Engineer: The target is a cytotoxin from Thermodesulfobacteriota, with this sequence: MDSKRTKAFKSLFNNLPDNIKESARKQYKVFLENQSHPSLRRKQVGSTRNNRFKVYEVTICMGYRATYFRDEDVYVWFWIGTHDSFDKRY

The starting nanobody, numbered sequentially along its chain, is: QVQLQESGGGLVQPGGSLRLSCAASGSIDNIIEVGWYRQAPGKQRELVAAISYLGNTDYADSVKGRFTISRDNAKNTVYLQMNSLKPEDTAVYYCTADDVLEFPEYWGQGTQVTVSS

Folding the sequences together gives this model.
Amino acid sequence: MDSKRTKAFKSLFNNLPDNIKESARKQYKVFLENQSHPSLRRKQVGSTRNNRFKVYEVTICMGYRATYFRDEDVYVWFWIGTHDSFDKRY
Amino acid sequence: QVQLQESGGGLVQPGGSLRLSCAASGSIDNIIEVGWYRQAPGKQRELVAAISYLGNTDYADSVKGRFTISRDNAKNTVYLQMNSLKPEDTAVYYCTADDVLEFPEYWGQGTQVTVSS
Repeated sequence: MDSKRTKAFKSLFNNLPDNIKESARKQYKVFLENQSHPSLRRKQVGSTRNNRFKVYEVTICMGYRATYFRDEDVYVWFWIGTHDSFDKRY
Repeated sequence: QVQLQESGGGLVQPGGSLRLSCAASGSIDNIIEVGWYRQAPGKQRELVAAISYLGNTDYADSVKGRFTISRDNAKNTVYLQMNSLKPEDTAVYYCTADDVLEFPEYWGQGTQVTVSS
């Protein structure tokens, strides 16, 4: 399993409160061990027009989410933030 | 939001070549995939080529081996190199960007490609 973080993701992550950063790191470890772990509440939230890539959301903690898509064996994390911010963007 | 502008279309003889450009204003950092679609008169838009954030490509069967999609991240630009052009390639070519769940209409205005003697 290989992961990449977009520049936007890194910027959003760096601006999170410290306790939220810690929750994100903890949830990422859970994700690495079991992508279907119930605490992740993973769900598909979209796809590209040609359906080549599906976009998934995972829960970081109350009020915070992160999103990724999978390209072959690479997980590309492109957004992290509040649930309210996610709804406005996506 | 990303704004897209296509260029490079024109009139060309069969067997000729054109390179289309799709310049993006704003950040493409959240763009999962950029695609080229085309629409001939009276037909639905069809996918021509797509390139993912990681550079992985996909092509319509009708253009495989003749068209090449590429990206230049430093210029926020995606290219479609079209070789061995045929009259059947005549269409308006649109650049698109997919960033997630809802596709706000990230379509360019289109650029006309006409392959004719």

Analyst: All structures and binding effects discussed here are computed predictions, not measurements.

Engineer: What does changing the binder's Asn30 to Phe do, in CDR1?

Analyst: It is expected to hurt. Asn30 only grazes the target's Thr6, Ala8, Phe78 and Arg89. The mutant has no reliable pose, so the cause is unclear.

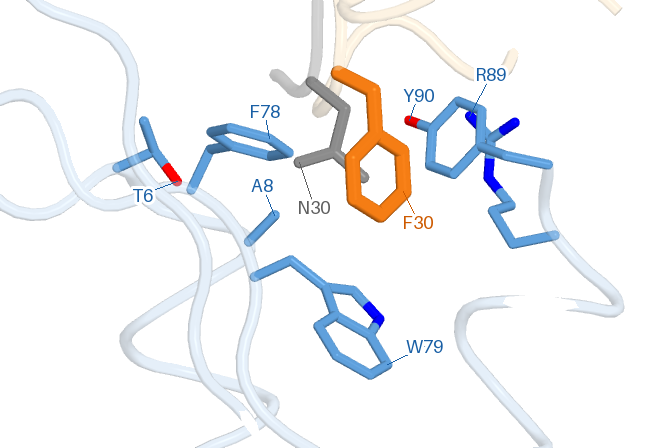
Asn30 to Phe near the target's Thr6, Ala8 and Phe78, with the old side chain gray, the new orange and target residues blue. Only one of the repeated predictions is pictured each time, with dashes for its possible hydrogen bonds; a bond that most other predictions lack is treated as absent in the text.

Engineer: And Glu33 to Ser, Tyr53 to Gly in CDR2, and Leu101 to Ile in CDR3?

Analyst: Predicted affinity is far lower, with no trustworthy placement. Serine cannot keep Glu33's salt bridge to the target's Arg52, and glycine removes a ring lying against its Thr6, Phe69 and Val76. Either could matter, as could reshaping Leu101.

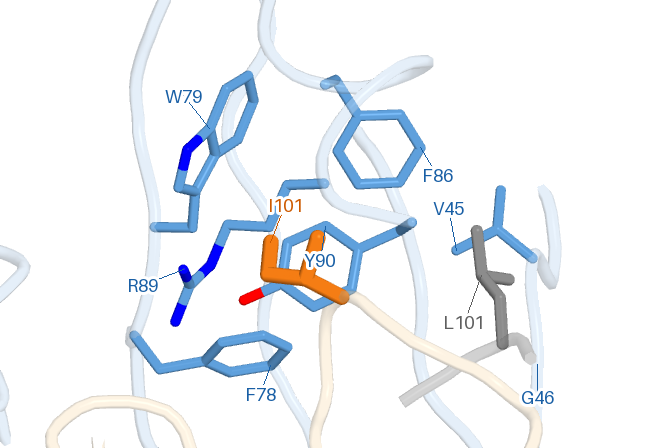
Leu101 to Ile, overlaid on the earlier pose, near the target's Phe86 and Tyr90.

Engineer: Leu54 to Arg with Phe103 to Leu?

Analyst: The pair is predicted to be tolerated, without gain, so the starting design remains the incumbent. Arg54 trades packing for a salt bridge to the target's Asp71 but approaches its positive Lys4, effects that may cancel. Leu103 keeps touching the target's Ser47, loses Thr48 and adds Gly46, Val55 and Tyr90.

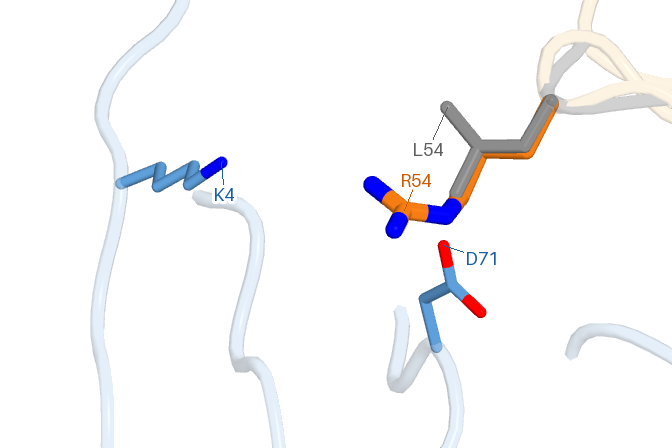
Leu54 to Arg beside the target's Lys4 and Asp71, with the old binder overlaid on the new pose.

Engineer: Asn56 to Arg?

Analyst: This is expected to be a weaker binder. Asn56 hydrogen-bonds to the target's Asp71 and, through backbone, Arg52. A long cation might sit poorly near that arginine, though the mutant's pose is uncertain.

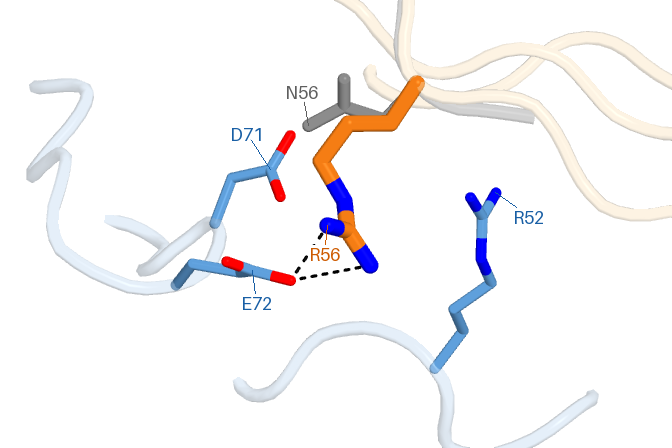
Asn56 to Arg near the target's Arg52, Asp71 and Glu72.

Engineer: Ile32 to Leu, Asn56 to Leu and Thr96 to Asn?

Analyst: They are predicted to be very damaging, and no clear pose emerges. Ile32 nestles among the target's Thr48, Phe53, Phe69 and Phe78, where different branching may fit badly. Leucine also lacks Asn56's polar group, and Thr96's contact with the target's Arg49 could suffer.

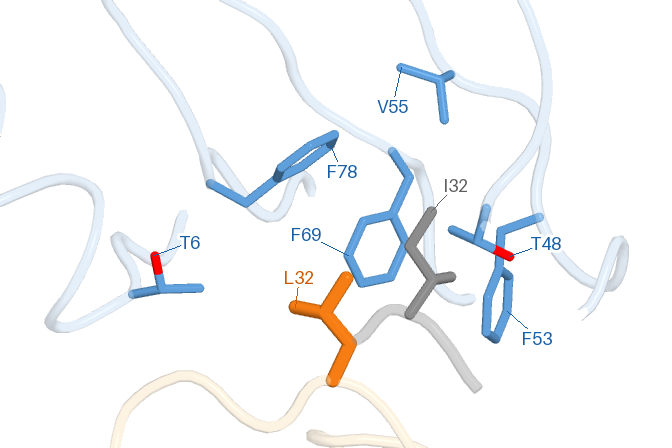
Ile32 to Leu among the target's Thr48, Phe53, Phe69 and Phe78.

Engineer: What about Ala50 to Ile, Tyr53 to Leu and Tyr106 to Asp?

Analyst: Predicted affinity is lower, and the placement is doubtful. Ala50 and Tyr106 have little or no target contact, so losing Tyr53's ring is a plausible but unisolated cause.

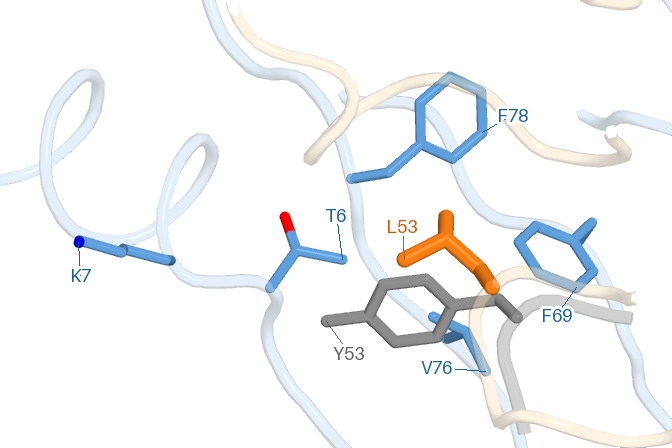
Tyr53 to Leu near the target's Thr6, Phe69 and Val76.

Engineer: Ile32 to Leu, Tyr53 to Phe and Leu101 to Ile?

Analyst: These are predicted to diminish binding sharply, leaving no dependable pose. All are conservative, yet all alter packing residues, including Leu101 against the target's Phe86 and Tyr90. Shape may matter as much as hydrophobicity.

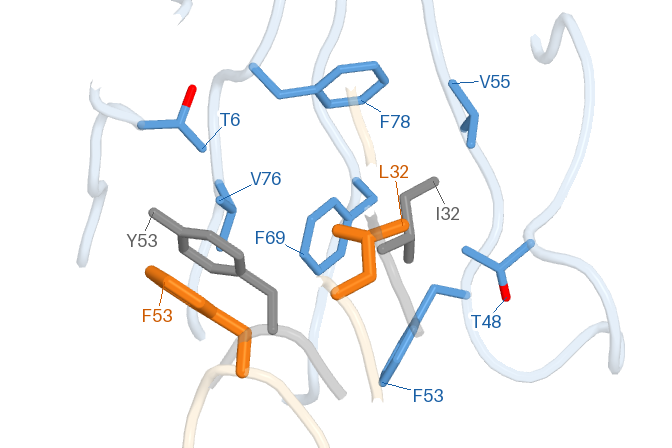
Ile32 to Leu and Tyr53 to Phe near the target's Phe53, Phe69 and Val76.

Engineer: Phe103 to Leu with Glu105 to Gln?

Analyst: This is expected to help, and becomes the incumbent. The contacts don't explain it: Leu103 loses steady contact with the target's Ser47 and Thr48, while Gln105 merely brushes its Arg49.

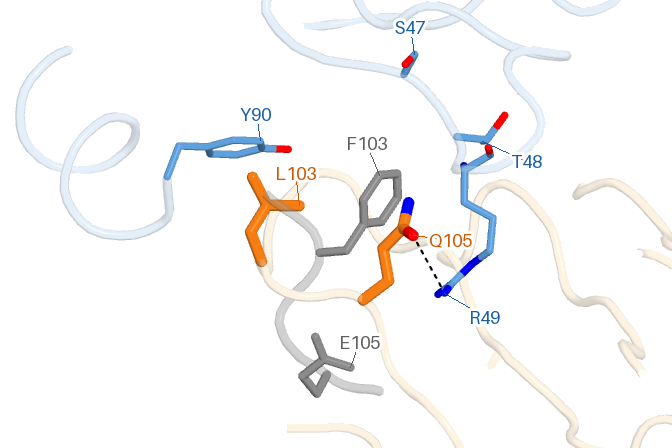
Phe103 to Leu and Glu105 to Gln near the target's Ser47, Thr48 and Arg49.

Engineer: From there, Ser52 to Asn?

Analyst: Expect a much weaker binder, with no settled pose. Ser52 touches the target's Phe53 and hydrogen-bonds to its Asp71. The space may suit only a small polar side chain.

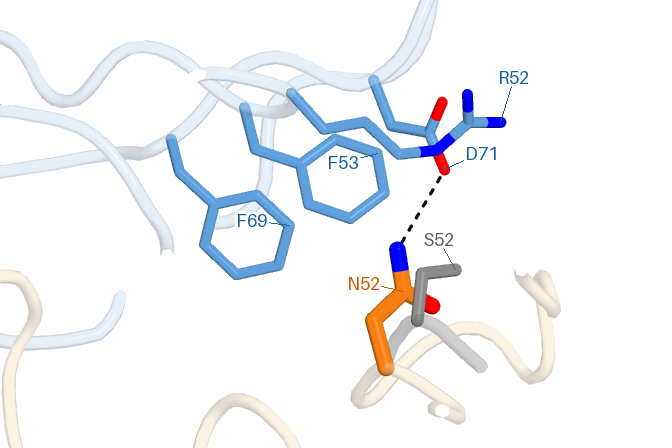
Ser52 to Asn near the target's Phe53 and Asp71.

Engineer: Asn56 to Asp, Thr96 to Ile and Leu101 to Asp?

Analyst: They are expected to hurt badly. The pose is unresolved, but Asp56 would face the target's acidic Asp71, and Asp101 would put charge where leucine meets its Phe78, Trp79, Arg89 and Tyr90. Ile96's share is unknown.

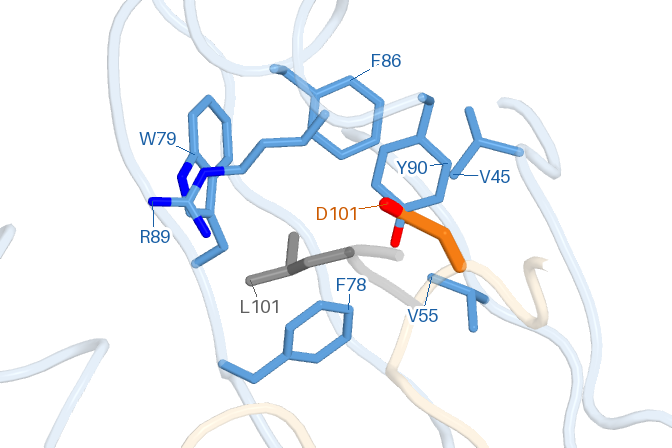
Leu101 to Asp, overlaid on the earlier pose, near the target's Phe78, Trp79 and Tyr90.

Engineer: Asn30 to Tyr, Asp98 to Val and Val100 to Ile?

Analyst: They are predicted to boost binding greatly, and all three carry forward. Tyr30 exchanges a hydrogen bond to the target's Thr6 for packing on Ala8 and Phe78. Val98 gives up the salt bridge to the target's Arg49 and rests against Thr48 and Asn50. Ile100 keeps the target's Val55 and Phe78, reaches Phe69 and makes a backbone hydrogen bond to Tyr90. Better nonpolar coverage may explain it, but the pose shifts too, and no substitution earns sole credit.

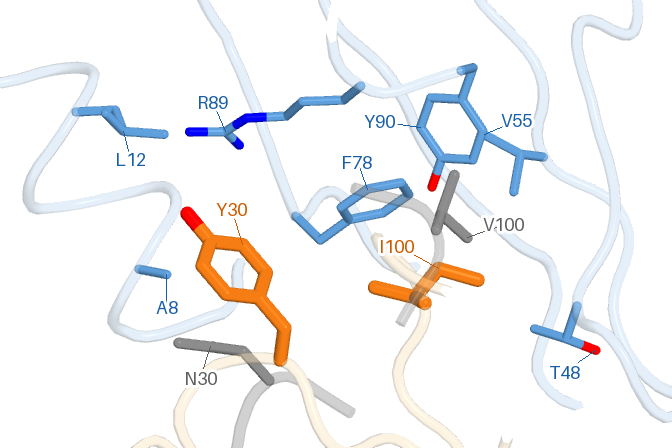
Val100 to Ile and Asn30 to Tyr near the target's Ala8, Val55, Phe78 and Tyr90.

Engineer: Next, Tyr53 to Phe, Asn56 to Ser and Ile100 to Val?

Analyst: Predicted affinity is much lower. Phe53 in the binder loses a backbone hydrogen bond to the target's Asp71, and Val100 no longer reaches its Val55. Those losses may outweigh new contacts with the target, Phe53's to Phe69 and Ser56's hydrogen bond to Glu72.

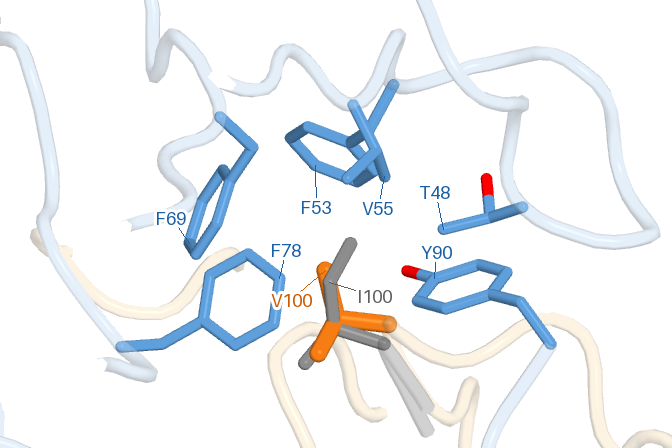
Ile100 to Val near the target's Val55, Phe69 and Phe78.

Engineer: Ile32 to Leu, Tyr53 to Leu and Asn56 to Tyr?

Analyst: The combination is predicted to be severely damaging, with no credible pose. It alters two residues packing on the target's Phe53, Phe69 and Val76, plus a hydrogen-bond partner of its Asp71, so blame is hard to assign.

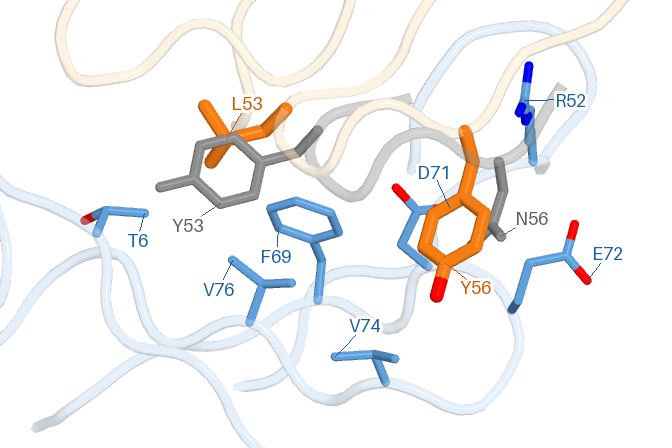
Tyr53 to Leu and Asn56 to Tyr near the target's Asp71, Glu72 and Val76.

Engineer: Leu54 to Ala with Ile100 to Leu?

Analyst: This is expected to be a far weaker binder, and cannot be placed reliably. Alanine probably covers the target's Val74 and Val76 poorly, while leucine may misfit Ile100's site.

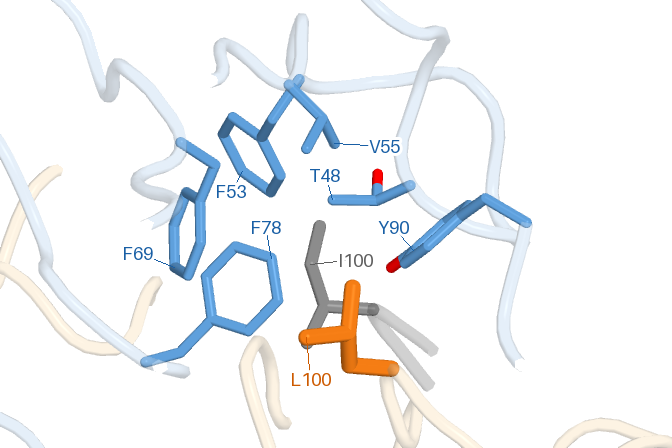
Ile100 to Leu near the target's Val55, Phe69 and Phe78.

Engineer: Ile100 to Trp?

Analyst: It is predicted to diminish binding steeply. No firm pose results, but the indole is probably too bulky for the space by the target's Val55, Phe69 and Phe78.

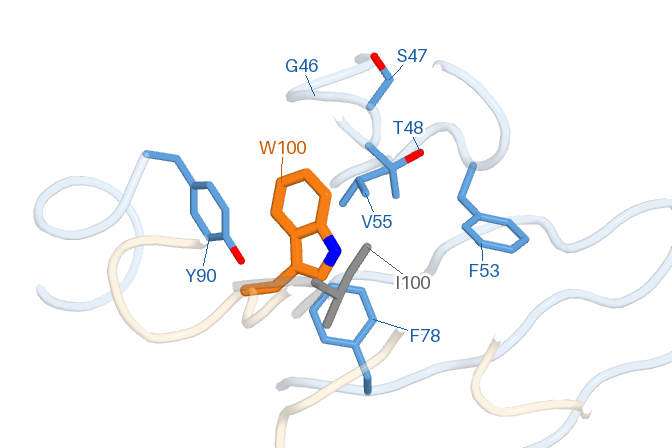
Ile100 to Trp near the target's Val55, Phe78 and Tyr90.

Engineer: Asn56 to Tyr alone?

Analyst: That is predicted to be advantageous, giving a new incumbent. The ring replaces a hydrogen bond with packing across the target's Asp71 and Glu72, and the binder's Leu54 gains contact with the target's Lys4. A broad, uncharged face may suit this edge, which suggests the leucines at 32 and 53 caused the earlier triple mutant's loss.

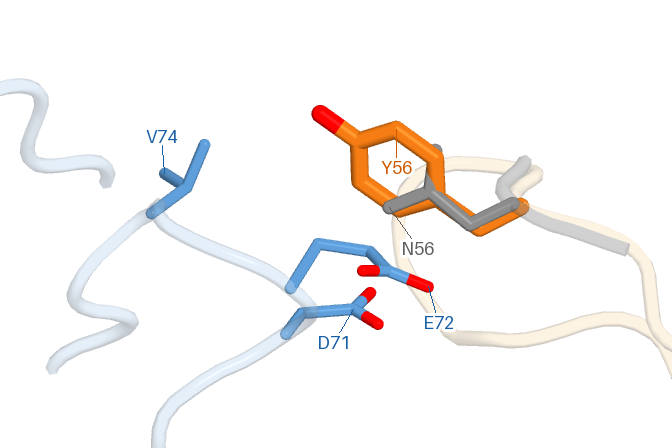
Asn56 to Tyr beside the target's Asp71 and Glu72.

Engineer: Pro104 to Val?

Analyst: Predicted affinity is higher, so it is kept. Proline has no steady contact and valine only skims the target's Arg49. The binder's Leu103 gains contact with the target's Gly46, so the benefit may come from CDR3 resettling.

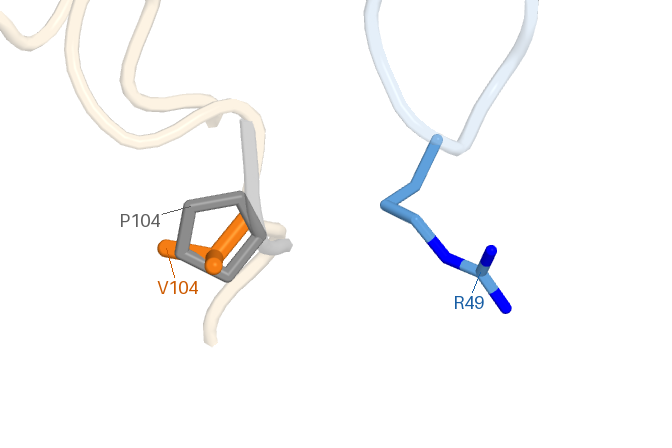
Pro104 to Val near the target's Arg49.

Engineer: Glu102 to Arg?

Analyst: It is predicted to be neutral, and the incumbent stays. Glu102's salt bridge to the target's Arg89 disappears with nothing replacing it, so that bridge seems dispensable.

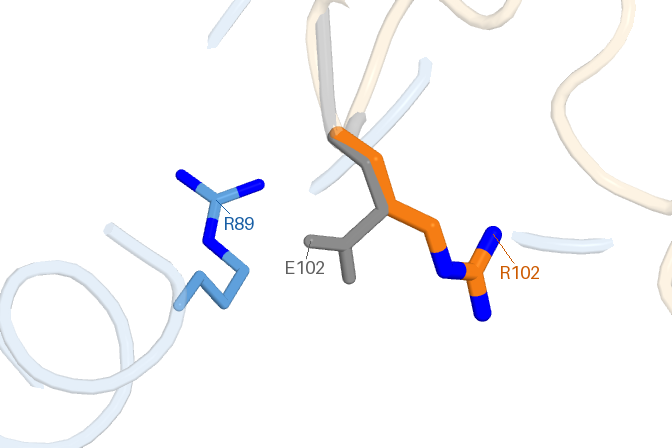
Glu102 to Arg near the target's Arg89.

Engineer: Which design is best overall?

Analyst: The one with Tyr30, Tyr56, Val98, Ile100, Leu103, Val104 and Gln105. It has a confidently modelled interface and is expected to be a far stronger binder than the start: QVQLQESGGGLVQPGGSLRLSCAASGSIDYIIEVGWYRQAPGKQRELVAAISYLGYTDYADSVKGRFTISRDNAKNTVYLQMNSLKPEDTAVYYCTAVDILELVQYWGQGTQVTVSS

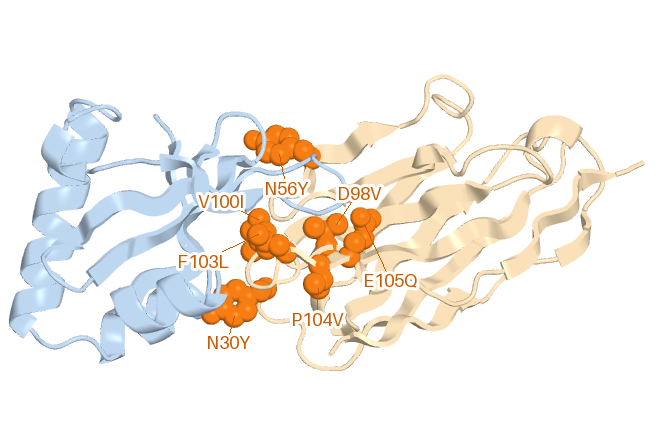
The final complex, target pale blue and binder pale orange, with changed side chains as orange spheres.

Engineer: What does this target want from a binder?

Analyst: The predictions favor well-fitted nonpolar side chains on the target's Phe53, Val55, Phe69, Val76, Phe78 and Tyr90. The binder supplies Ile32, Tyr53, Leu54, Ile100 and Leu101, flanked by Tyr30, Val98 and Leu103, though most are tested only in combination. They also favor a small Ser52 hydrogen-bonding to the target's Asp71, with Tyr56 covering its Asp71 and Glu72. The binder's acidic Glu33 and Asp58 pair with the target's Arg52, whereas salt bridges to its Arg49 and Arg89 appear optional.

The predictions argue against enlarging Ser52, tryptophan at 100, arginine at 56 and phenylalanine at 30, at least in the starting design. Treat even conservative swaps at 32, 53 and 101 warily, since every mutant containing one is expected to bind more weakly.